# Design review of an antibody Fv against a DUF6984 domain-containing protein

The target is a bacterial DUF6984 domain-containing protein: MEFNKRPLTDDEANLLKILLANKKPQYAQLQTYFSDSVITLDDGGMGSFLFFNEKNEEDNLKIIPISEYQFNDKDDVPVLATLYSYSDGRLYELDIWKVDFSPLLTYPNKK

Starting Fv, with heavy chain (HC) and light chain (LC) each numbered sequentially: VH: QVQLVQSGAEVKKPGASVKVSCKAFGYTFTSGYIHWVRQAPGQGLEWVGWINPDVGRTNYAQKFQGRVTMTRDTSISTAYMELSRLRSDDTAVYYCARGKLGPRALDIWGQGTMVTVSS VL: DIQMTQSPSSVSASVGDRVTIACRASESTIIYVNWYQQRPGKAPQLLIYANSYLHSGVPSRFSGSGSGTDFTLTINSLQPEDFATYYCQQMYHHQITFGGGTKLEIK

Here is the predicted structure of the unmutated complex.
């Protein structure tokens, strides 16, 4: 199966910046790195994506949620953004969950 | 009507493999993960793994690493779970279930497929 | 992996009773918990998602609450059709963990 790779959007890059600045205390020293290409997930427009990884062969590497950021969408519905990495710090997924499962209407402002 | 329909019951001998299918109806197949959950007779629910049908990426419970393979065919909206080197304690009902728009909340379940492993 | 400890393992109650089922996570990183109902011989059905949201068609006598490591499912006026086994479920590290289940018997 071929993947539809694309670069991050400006809104996505800003959200990633927020998440990387606010890693959980137990992961504060984790050095992160990531591909400049991502794959959009078909999640009904909530906006989740995977960081592209040519090889899925790192057996035994644990996938961990290294940062979480909660905000309210334009319609006041809570949204939880979670940044996942492999245990070695390679980014795996930026997950966006709007709790009523409706599409994301707006990205958070930079803070 | 949104539903998941699974293949029929299987009887297998120890050491064999089984492949269970799960066909989706009434929704965009790629918009939610397909999970596999098993239940041994009289026991609780045990997660086996998921496949993201959009990109084909899988994630398996540690217990099943090396014995389970999950695949899908998006052209027929069907997910598959294959379990190899079967043993008697693999006897269970195997459910597929949809994660609502991603890997979460299992909001639609298949009817279950009984897999019996006996000599 | 995060373990979910569910209690009690079984409970007997009368129609009209209030029943509370507890689920505890082994770590405090769990944000949200889902609850499922499984009637004998049937597939599980989603009851509550994200701690407290009722799934479509679920009666209002069901409620969920909790945060951190402690989560509860409450049935506020037990009906005969509520005879079932109930499971909590979490997702963390892209792993799904179910509680051990609570069998609710109606007298």
């Amino acid at each position: 199966m071929e993947f539809n790779k694309r670069p991050l959007t400006d809104d996505e890059a800003n959200l990633l910046k927020i998440l990387l600045a606010n890693k959980k205390p137990q992961y504060a020293q984790l050095q992160t790195y990531f591909s400049d290409s991502v794959i959009t997930l078909d999640d009904g427009g909530m906006g989740s994506f995977l960081f592209f990884n040519e090889k899925n062969e790192e057996d035994n590497l644990k996938i961990i949620p290294i940062s979480e950021y909660q905000f309210n969408d334009k319609d006041d519905v809570p949204v939880l953004a979670t940044l996942y990495s492999y245990s070695d710090g390679r980014l795996y997924e930026l997950d966006i969950w709007k709790v009523d499962f409706s599409p994301l209407l707006t990205y958070p402002n930079k803070k | 009507q949104v539903q998941l329909v699974q293949s029929g019951a299987e009887v297998k001998k120890p050491g064999a493999s089984v492949k269970v299918s799960c066909k989706a109806f009434g929704y965009t197949f790629t918009s939610g993960y397909i999970h596999w959950v098993r239940q041994a007779p009289g026991q609780g629910l045990e997660w086996v793994g998921w496949i993201n049908p959009d990109v084909g990426r899988t994630n398996y419970a540690q217990k099943f690493q090396g014995r389970v393979t999950m695949t899908r065919d998006t052209s027929i909206s069907t997910a598959y779970m294959e379990l190899s080197r079967l043993r008697s304690d693999d006897t269970a009902v195997y459910y597929c279930a949809r994660g609502k728009l991603g890997p979460r909340a299992l909001d639609i379940w298949g009817q279950g497929t009984m897999v019996t492993v006996s000599s | 992996d995060i373990q979910m400890t569910q209690s009690p393992s079984s409970v007997s109650a009368s129609v009209g009773d209030r029943v509370t089922i507890a689920c505890r996570a082994s770590e405090s990183t769990i944000i949200y918990v889902n609850w499922y109902q499984q009637r004998p011989g049937k597939a599980p059905q989603l009851l509550i998602y994200a701690n407290s949201y009722l799934h479509s068609g679920v009666p209002s006598r069901f409620s969920g609450s909790g945060s951190g490591t402690d989560f509860t499912l409450t049935i506020n006026s037990l009906q005969p059709e509520d005879f079932a086994t109930y499971y909590c479920q979490q997702m963390y590290h892209h792993q799904i963990t179910f509680g051990g289940g609570t069998k609710l018997e109606i007298k």

All structures and binding effects described here are computed predictions, with none measured in a laboratory.

## The CDR3 loops

LC His93Ala, in CDR-L3, is predicted to strengthen binding over the starting design and becomes the incumbent, the design on which further mutants are built and judged. Histidine rests against target Ile64 and Pro65, whereas alanine keeps only Pro65, and LC Ile30 gains contact with target Leu80. A smaller side chain may let the light chain settle more comfortably.

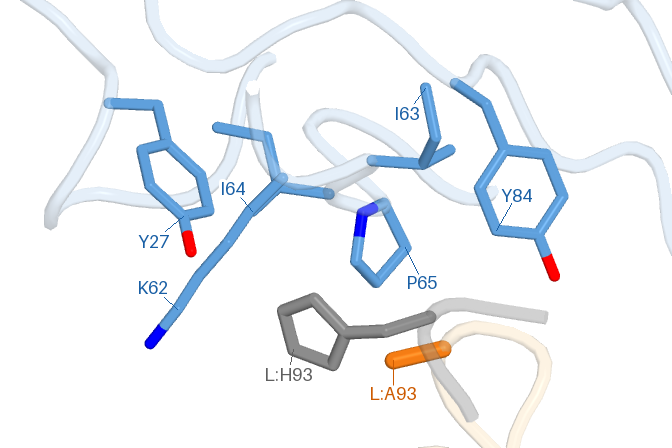
LC His93Ala near target Ile64 and Pro65, with the old side chain in gray, the new one in orange and target residues in blue. Only one of the repeated predictions is pictured each time, with dashes for its possible hydrogen bonds; the text goes by what most predictions agree on, which may be fewer bonds.

HC Arg104Asn, in CDR-H3, scores below the incumbent and is dropped. Arginine forms a salt bridge with target Asp95 and lies against target Trp97. The shorter, neutral asparagine does neither, only grazing target Tyr84, and the Fv adopts a different pose. This suggests that arginine's charge and reach help anchor the complex.

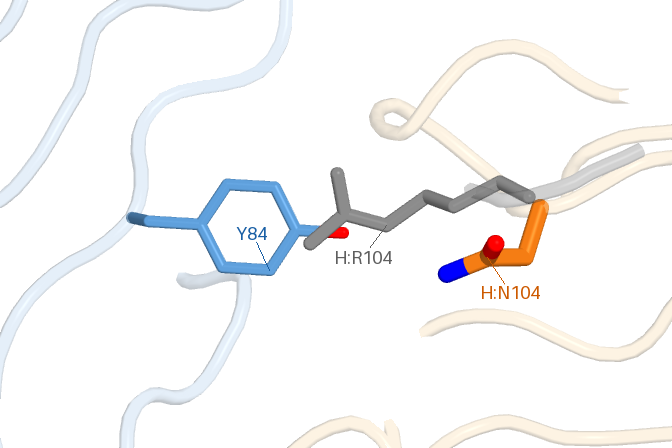
HC Arg104Asn near target Tyr84, with the old binder laid onto the new pose.

With LC Ala93Gly, predicted binding is stronger, and this mutant takes over as incumbent. Alanine's contact with target Pro65 gives way to faint contact with target Ile63, Pro65 and Tyr84, so added packing does not explain the gain. The progression from histidine through alanine to glycine suggests that this position benefits from minimal bulk or a freer backbone.

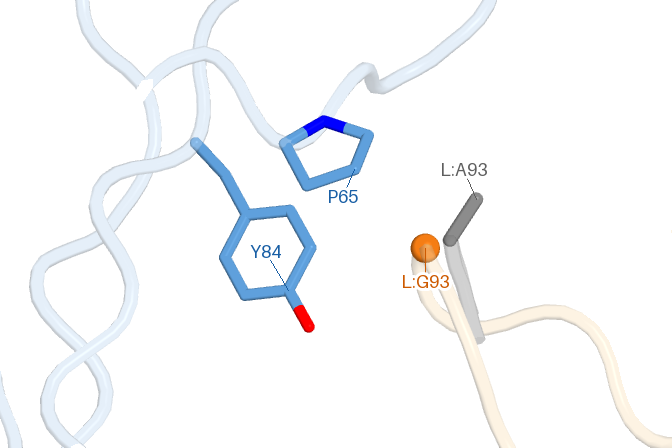
LC Ala93Gly beside target Pro65 and Tyr84.

## CDR-H2

The HC Asp54Gln mutant is expected to be a much stronger binder and is carried forward. Aspartate only brushes target Met1 and Phe3. Glutamine hydrogen-bonds to the backbone of target Thr40 and Asp42 and sits against Leu41, while HC Arg57 regains a hydrogen bond to target Tyr86 seen in the starting design. The longer, neutral amide can donate hydrogen bonds as well as accept them, which probably suits this acidic stretch better than a carboxylate does.

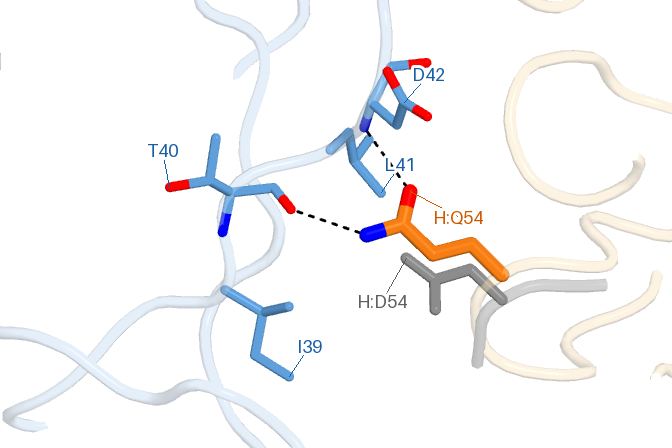
HC Asp54Gln alongside target Thr40, Leu41 and Asp42.

HC Arg57Lys leaves predicted binding about the same, so arginine stays. Lysine gives up the hydrogen bond to target Tyr86 and leans on target Tyr92. That bond appears dispensable, at least when another long, charged side chain takes its place.

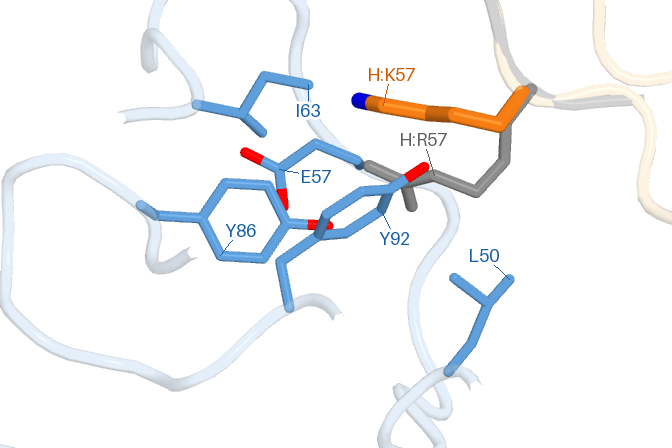
HC Arg57Lys among target Leu50, Tyr86 and Tyr92.

## Around target Phe101

LC Tyr49Ile, a framework mutation, scores level with the incumbent and is not kept. Tyrosine touches target Asp100 and Phe101, while isoleucine retains only Phe101. Elsewhere, LC Tyr53 loses target Asp100 and LC Ile31 picks up target Gln70. An aromatic ring does not seem essential here.

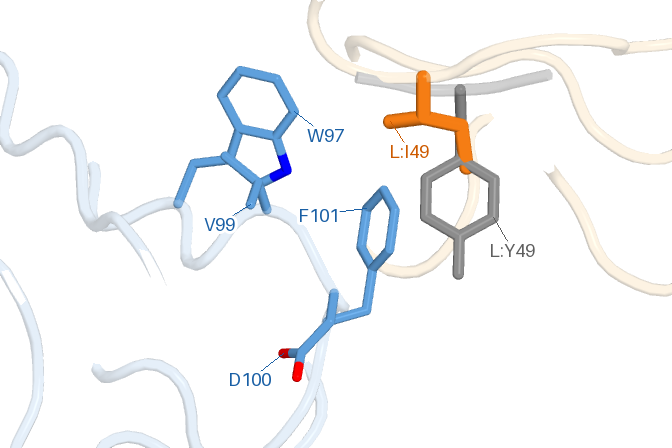
LC Tyr49Ile facing target Trp97, Val99, Asp100 and Phe101.

For LC Tyr49Phe, predicted binding is also essentially unchanged, and tyrosine remains. Phenylalanine preserves the contacts with target Asp100 and Phe101 without the hydroxyl. Taken with the isoleucine result, this suggests that hydrophobic surface against Phe101 is enough.

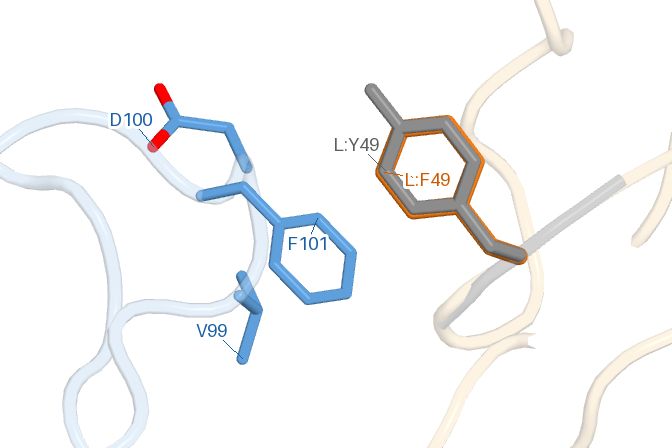
LC Tyr49Phe next to target Val99, Asp100 and Phe101.

HC Lys100Tyr, in CDR-H3, is expected to bind about as well as the incumbent, which stands. Both side chains lie against target Phe101, so the positive charge appears unnecessary. Meanwhile, HC Arg57 trades its hydrogen bond to target Tyr86 for contact with target Leu50.

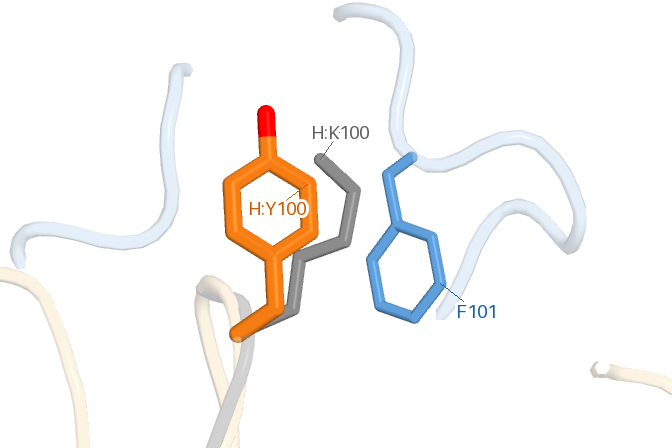
HC Lys100Tyr beside target Phe101.

## The light-chain loops and HC position 57

LC His94Met, in CDR-L3, is predicted to weaken binding and is set aside. Histidine fits against target Ile63 and Tyr84 and hydrogen-bonds to Glu93; methionine keeps only Tyr84. HC Thr30 gains a hydrogen bond to target Asp42, but HC Ala105, LC Tyr32 and LC Tyr49 lose touch with target Phe101, Val99 and Asp100, respectively. The likely cost is a ring that both packs and donates a hydrogen bond, a combination methionine cannot offer.

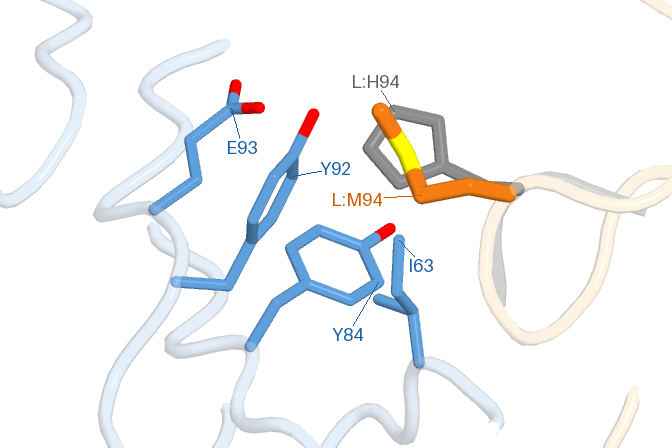
LC His94Met among target Ile63, Tyr84 and Glu93.

HC Arg57Ile scores below the incumbent and is not adopted. The hydrogen bond to target Tyr86 is replaced by contact with target Tyr92, and HC Arg104 now reaches target Phe101. Lysine makes the same exchange at position 57 without penalty, so these contacts do not explain the decline. A branched, nonpolar side chain may be less suited to the surroundings.

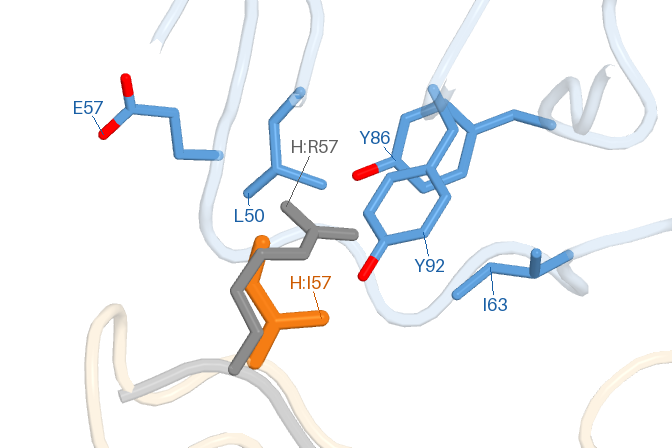
HC Arg57Ile near target Glu57, Tyr86 and Tyr92.

LC Tyr92Arg, in CDR-L3, is expected to give a far weaker binder and is discarded. Tyrosine hydrogen-bonds to target Lys24 and rests on Pro65. Arginine forms a salt bridge with target Glu68 but brings its positive charge close to Lys24, and the bond from HC Arg57 to target Tyr86 disappears. Repulsion and the lost tyrosine contacts plausibly outweigh the new ion pair.

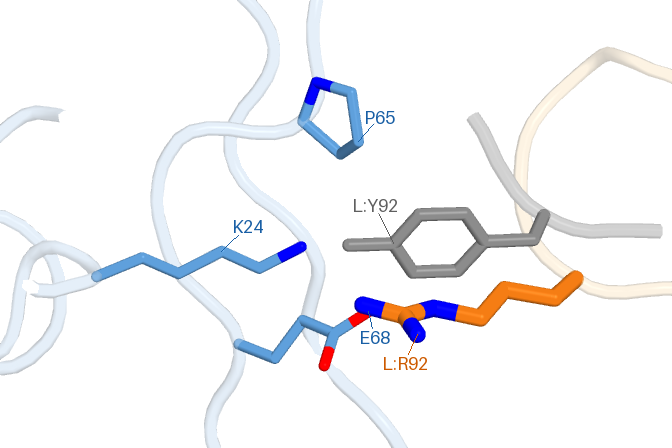
LC Tyr92Arg with target Lys24, Pro65 and Glu68.

With HC Arg57Leu, predicted binding is weaker, and the incumbent holds. Leucine loses the hydrogen bond to target Tyr86 and only skims target Leu50 and Tyr92, while LC Tyr49 parts from target Asp100. As with isoleucine, a purely aliphatic side chain seems a poor match.

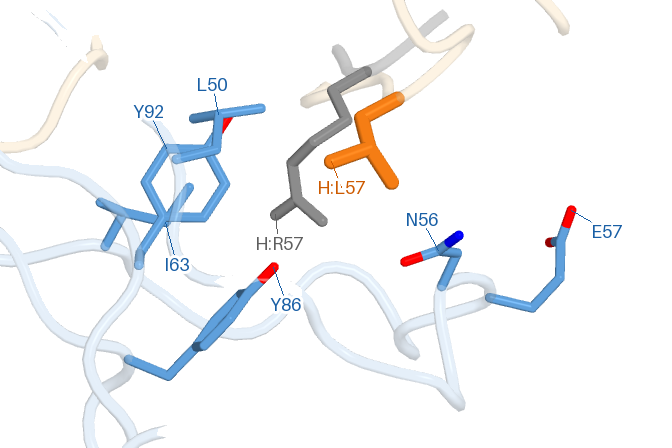
HC Arg57Leu amid target Leu50, Tyr86 and Tyr92.

LC Tyr92Lys is predicted to weaken binding, so tyrosine is retained. Lysine makes only marginal contact with target Lys24, giving up both the hydrogen bond to it and the packing on target Pro65. Both basic replacements fare poorly, consistent with a preference for a neutral, hydrogen-bonding ring beside the target's lysine.

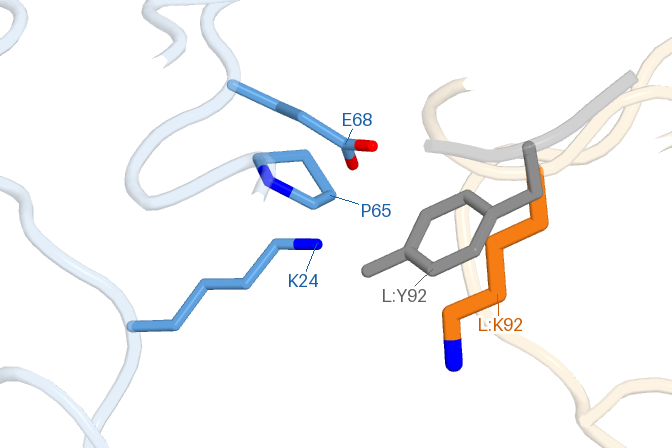
LC Tyr92Lys near target Lys24, Pro65 and Glu68.

LC Ile30Leu, in CDR-L1, scores on a par with the incumbent and is not taken up. Isoleucine spans target Glu68, Gln70 and Leu80, whereas leucine meets only Leu80. LC Tyr92 gains a hydrogen bond to target Glu68 as HC Arg57 loses its bond to target Tyr86. These changes may offset each other, or the shared hydrophobic contact may be what matters.

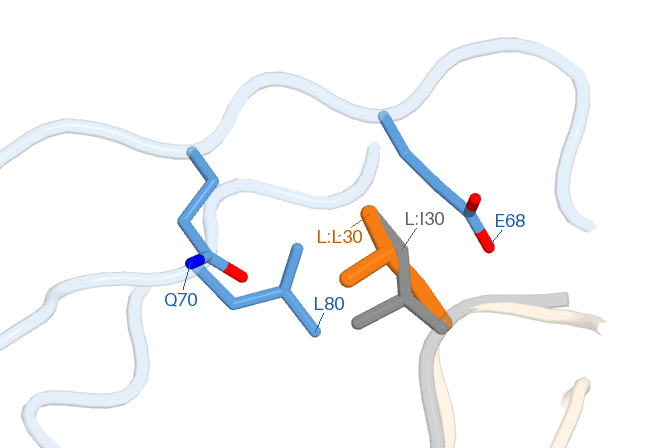
LC Ile30Leu opposite target Glu68, Gln70 and Leu80.

## The heavy-chain loops

HC Lys100Asp scores far below the incumbent and is rejected. Aspartate still touches target Phe101, but neighboring HC Leu101 loses target Gly44 and Phe101, and HC Arg57 loses its bond to target Tyr86. New contacts from HC Pro103 to target Trp97 and Phe101, and from LC Tyr32 to target Leu80, do not compensate. Since lysine and tyrosine are both tolerated, a short, negative side chain may disturb how CDR-H3 sits on this acidic target.

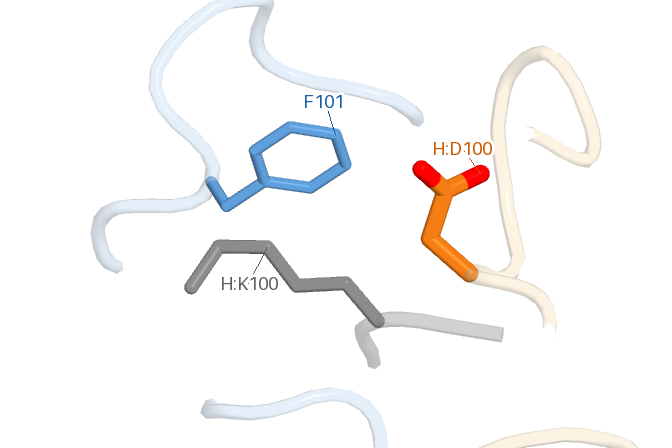
HC Lys100Asp next to target Phe101.

HC Val55Lys, in CDR-H2, is predicted to weaken binding greatly, and valine stays. Either residue contacts target Phe3 and Leu50, but with lysine the pose shifts and LC Tyr49 loses target Asp100. This hydrophobic patch probably accommodates a compact, nonpolar side chain much more readily than a long, charged one.

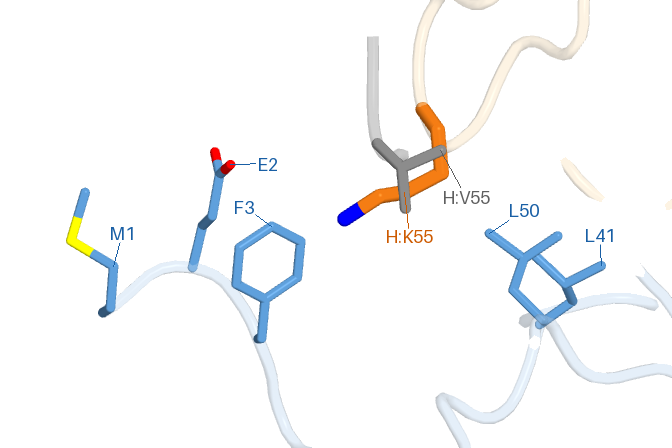
HC Val55Lys by target Phe3, Leu41 and Leu50.

The HC Asn52Leu mutant, also in CDR-H2, is expected to be a weaker binder and goes no further. Asparagine just reaches target Leu41, and leucine makes similarly light contact with target Leu41 and Leu50. HC Ser31 gains target Asp42 while HC Ala105 loses target Phe101. The contacts offer no clear explanation, though asparagine may help shape the loop.

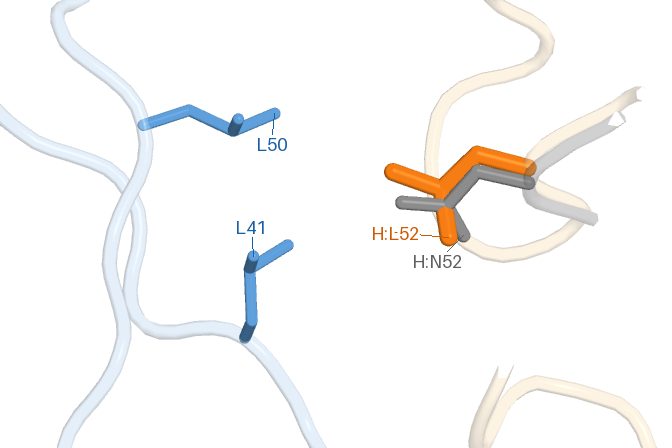
HC Asn52Leu near target Leu41 and Leu50.

HC Arg57Asn makes no appreciable difference to predicted binding, so the incumbent is kept. Asparagine hydrogen-bonds to target Tyr92 in place of arginine's bond to target Tyr86. With arginine, lysine and asparagine comparable, and isoleucine and leucine below them, polarity seems to matter more here than charge or length.

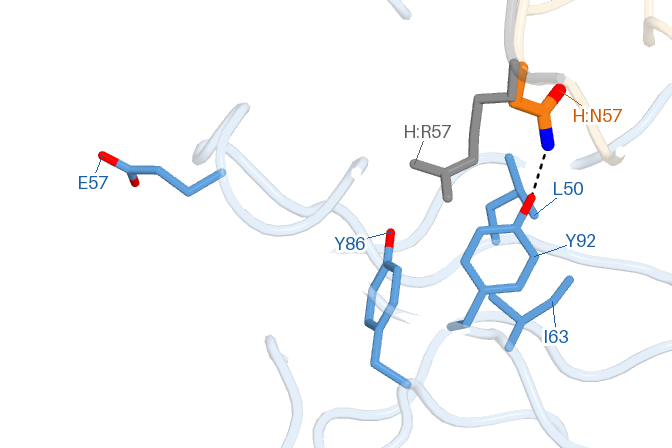
HC Arg57Asn with target Leu50, Tyr86 and Tyr92.

## The whole interface

The best design overall carries HC Asp54Gln + LC His93Gly and is expected to be a far stronger binder than the start, with a confidently modelled interface.

Its sequence is: VH: QVQLVQSGAEVKKPGASVKVSCKAFGYTFTSGYIHWVRQAPGQGLEWVGWINPQVGRTNYAQKFQGRVTMTRDTSISTAYMELSRLRSDDTAVYYCARGKLGPRALDIWGQGTMVTVSS VL: DIQMTQSPSSVSASVGDRVTIACRASESTIIYVNWYQQRPGKAPQLLIYANSYLHSGVPSRFSGSGSGTDFTLTINSLQPEDFATYYCQQMYGHQITFGGGTKLEIK

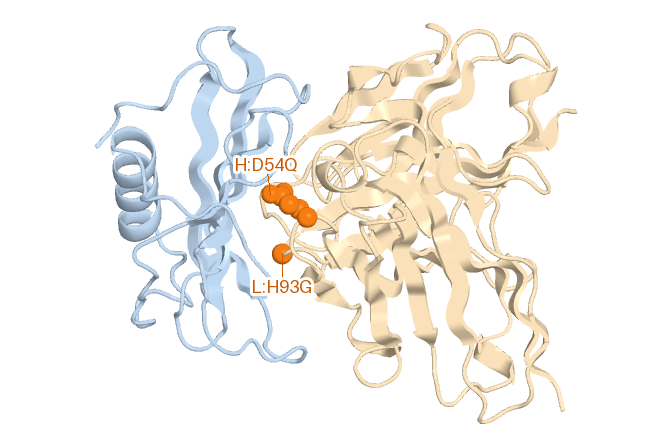
The final complex, with the target in pale blue, the binder in pale orange and the side chains that differ from the start as orange spheres.

In CDR-H2, the predictions favor glutamine at HC 54 to bond with the backbone of target Thr40 and Asp42, and a compact hydrophobic residue at HC 55 against target Phe3 and Leu50. They also favor asparagine over leucine at HC 52, and a polar side chain at HC 57.

In CDR-H3, they favor HC Arg104 paired with target Asp95 and Trp97. The target stretch from Trp97 to Phe101 is further covered by HC Lys100, Leu101 and Ala105 and by LC Tyr32, Tyr49, Ala50 and Tyr53. Within that group only HC 100 and LC 49 are varied here: the former accepts tyrosine, the latter phenylalanine or isoleucine.

In CDR-L3, the preferred pattern is LC Tyr92 bonded to target Lys24, a minimal residue at LC 93, and LC His94 bonded to target Glu93. Nearby, either isoleucine or leucine at LC 30 serves against target Leu80.

The predictions argue most strongly against aspartate at HC 54 or HC 100, lysine at HC 55 and arginine at LC 92. They also disfavor lysine at LC 92, aliphatic residues at HC 57, asparagine at HC 104 and methionine at LC 94.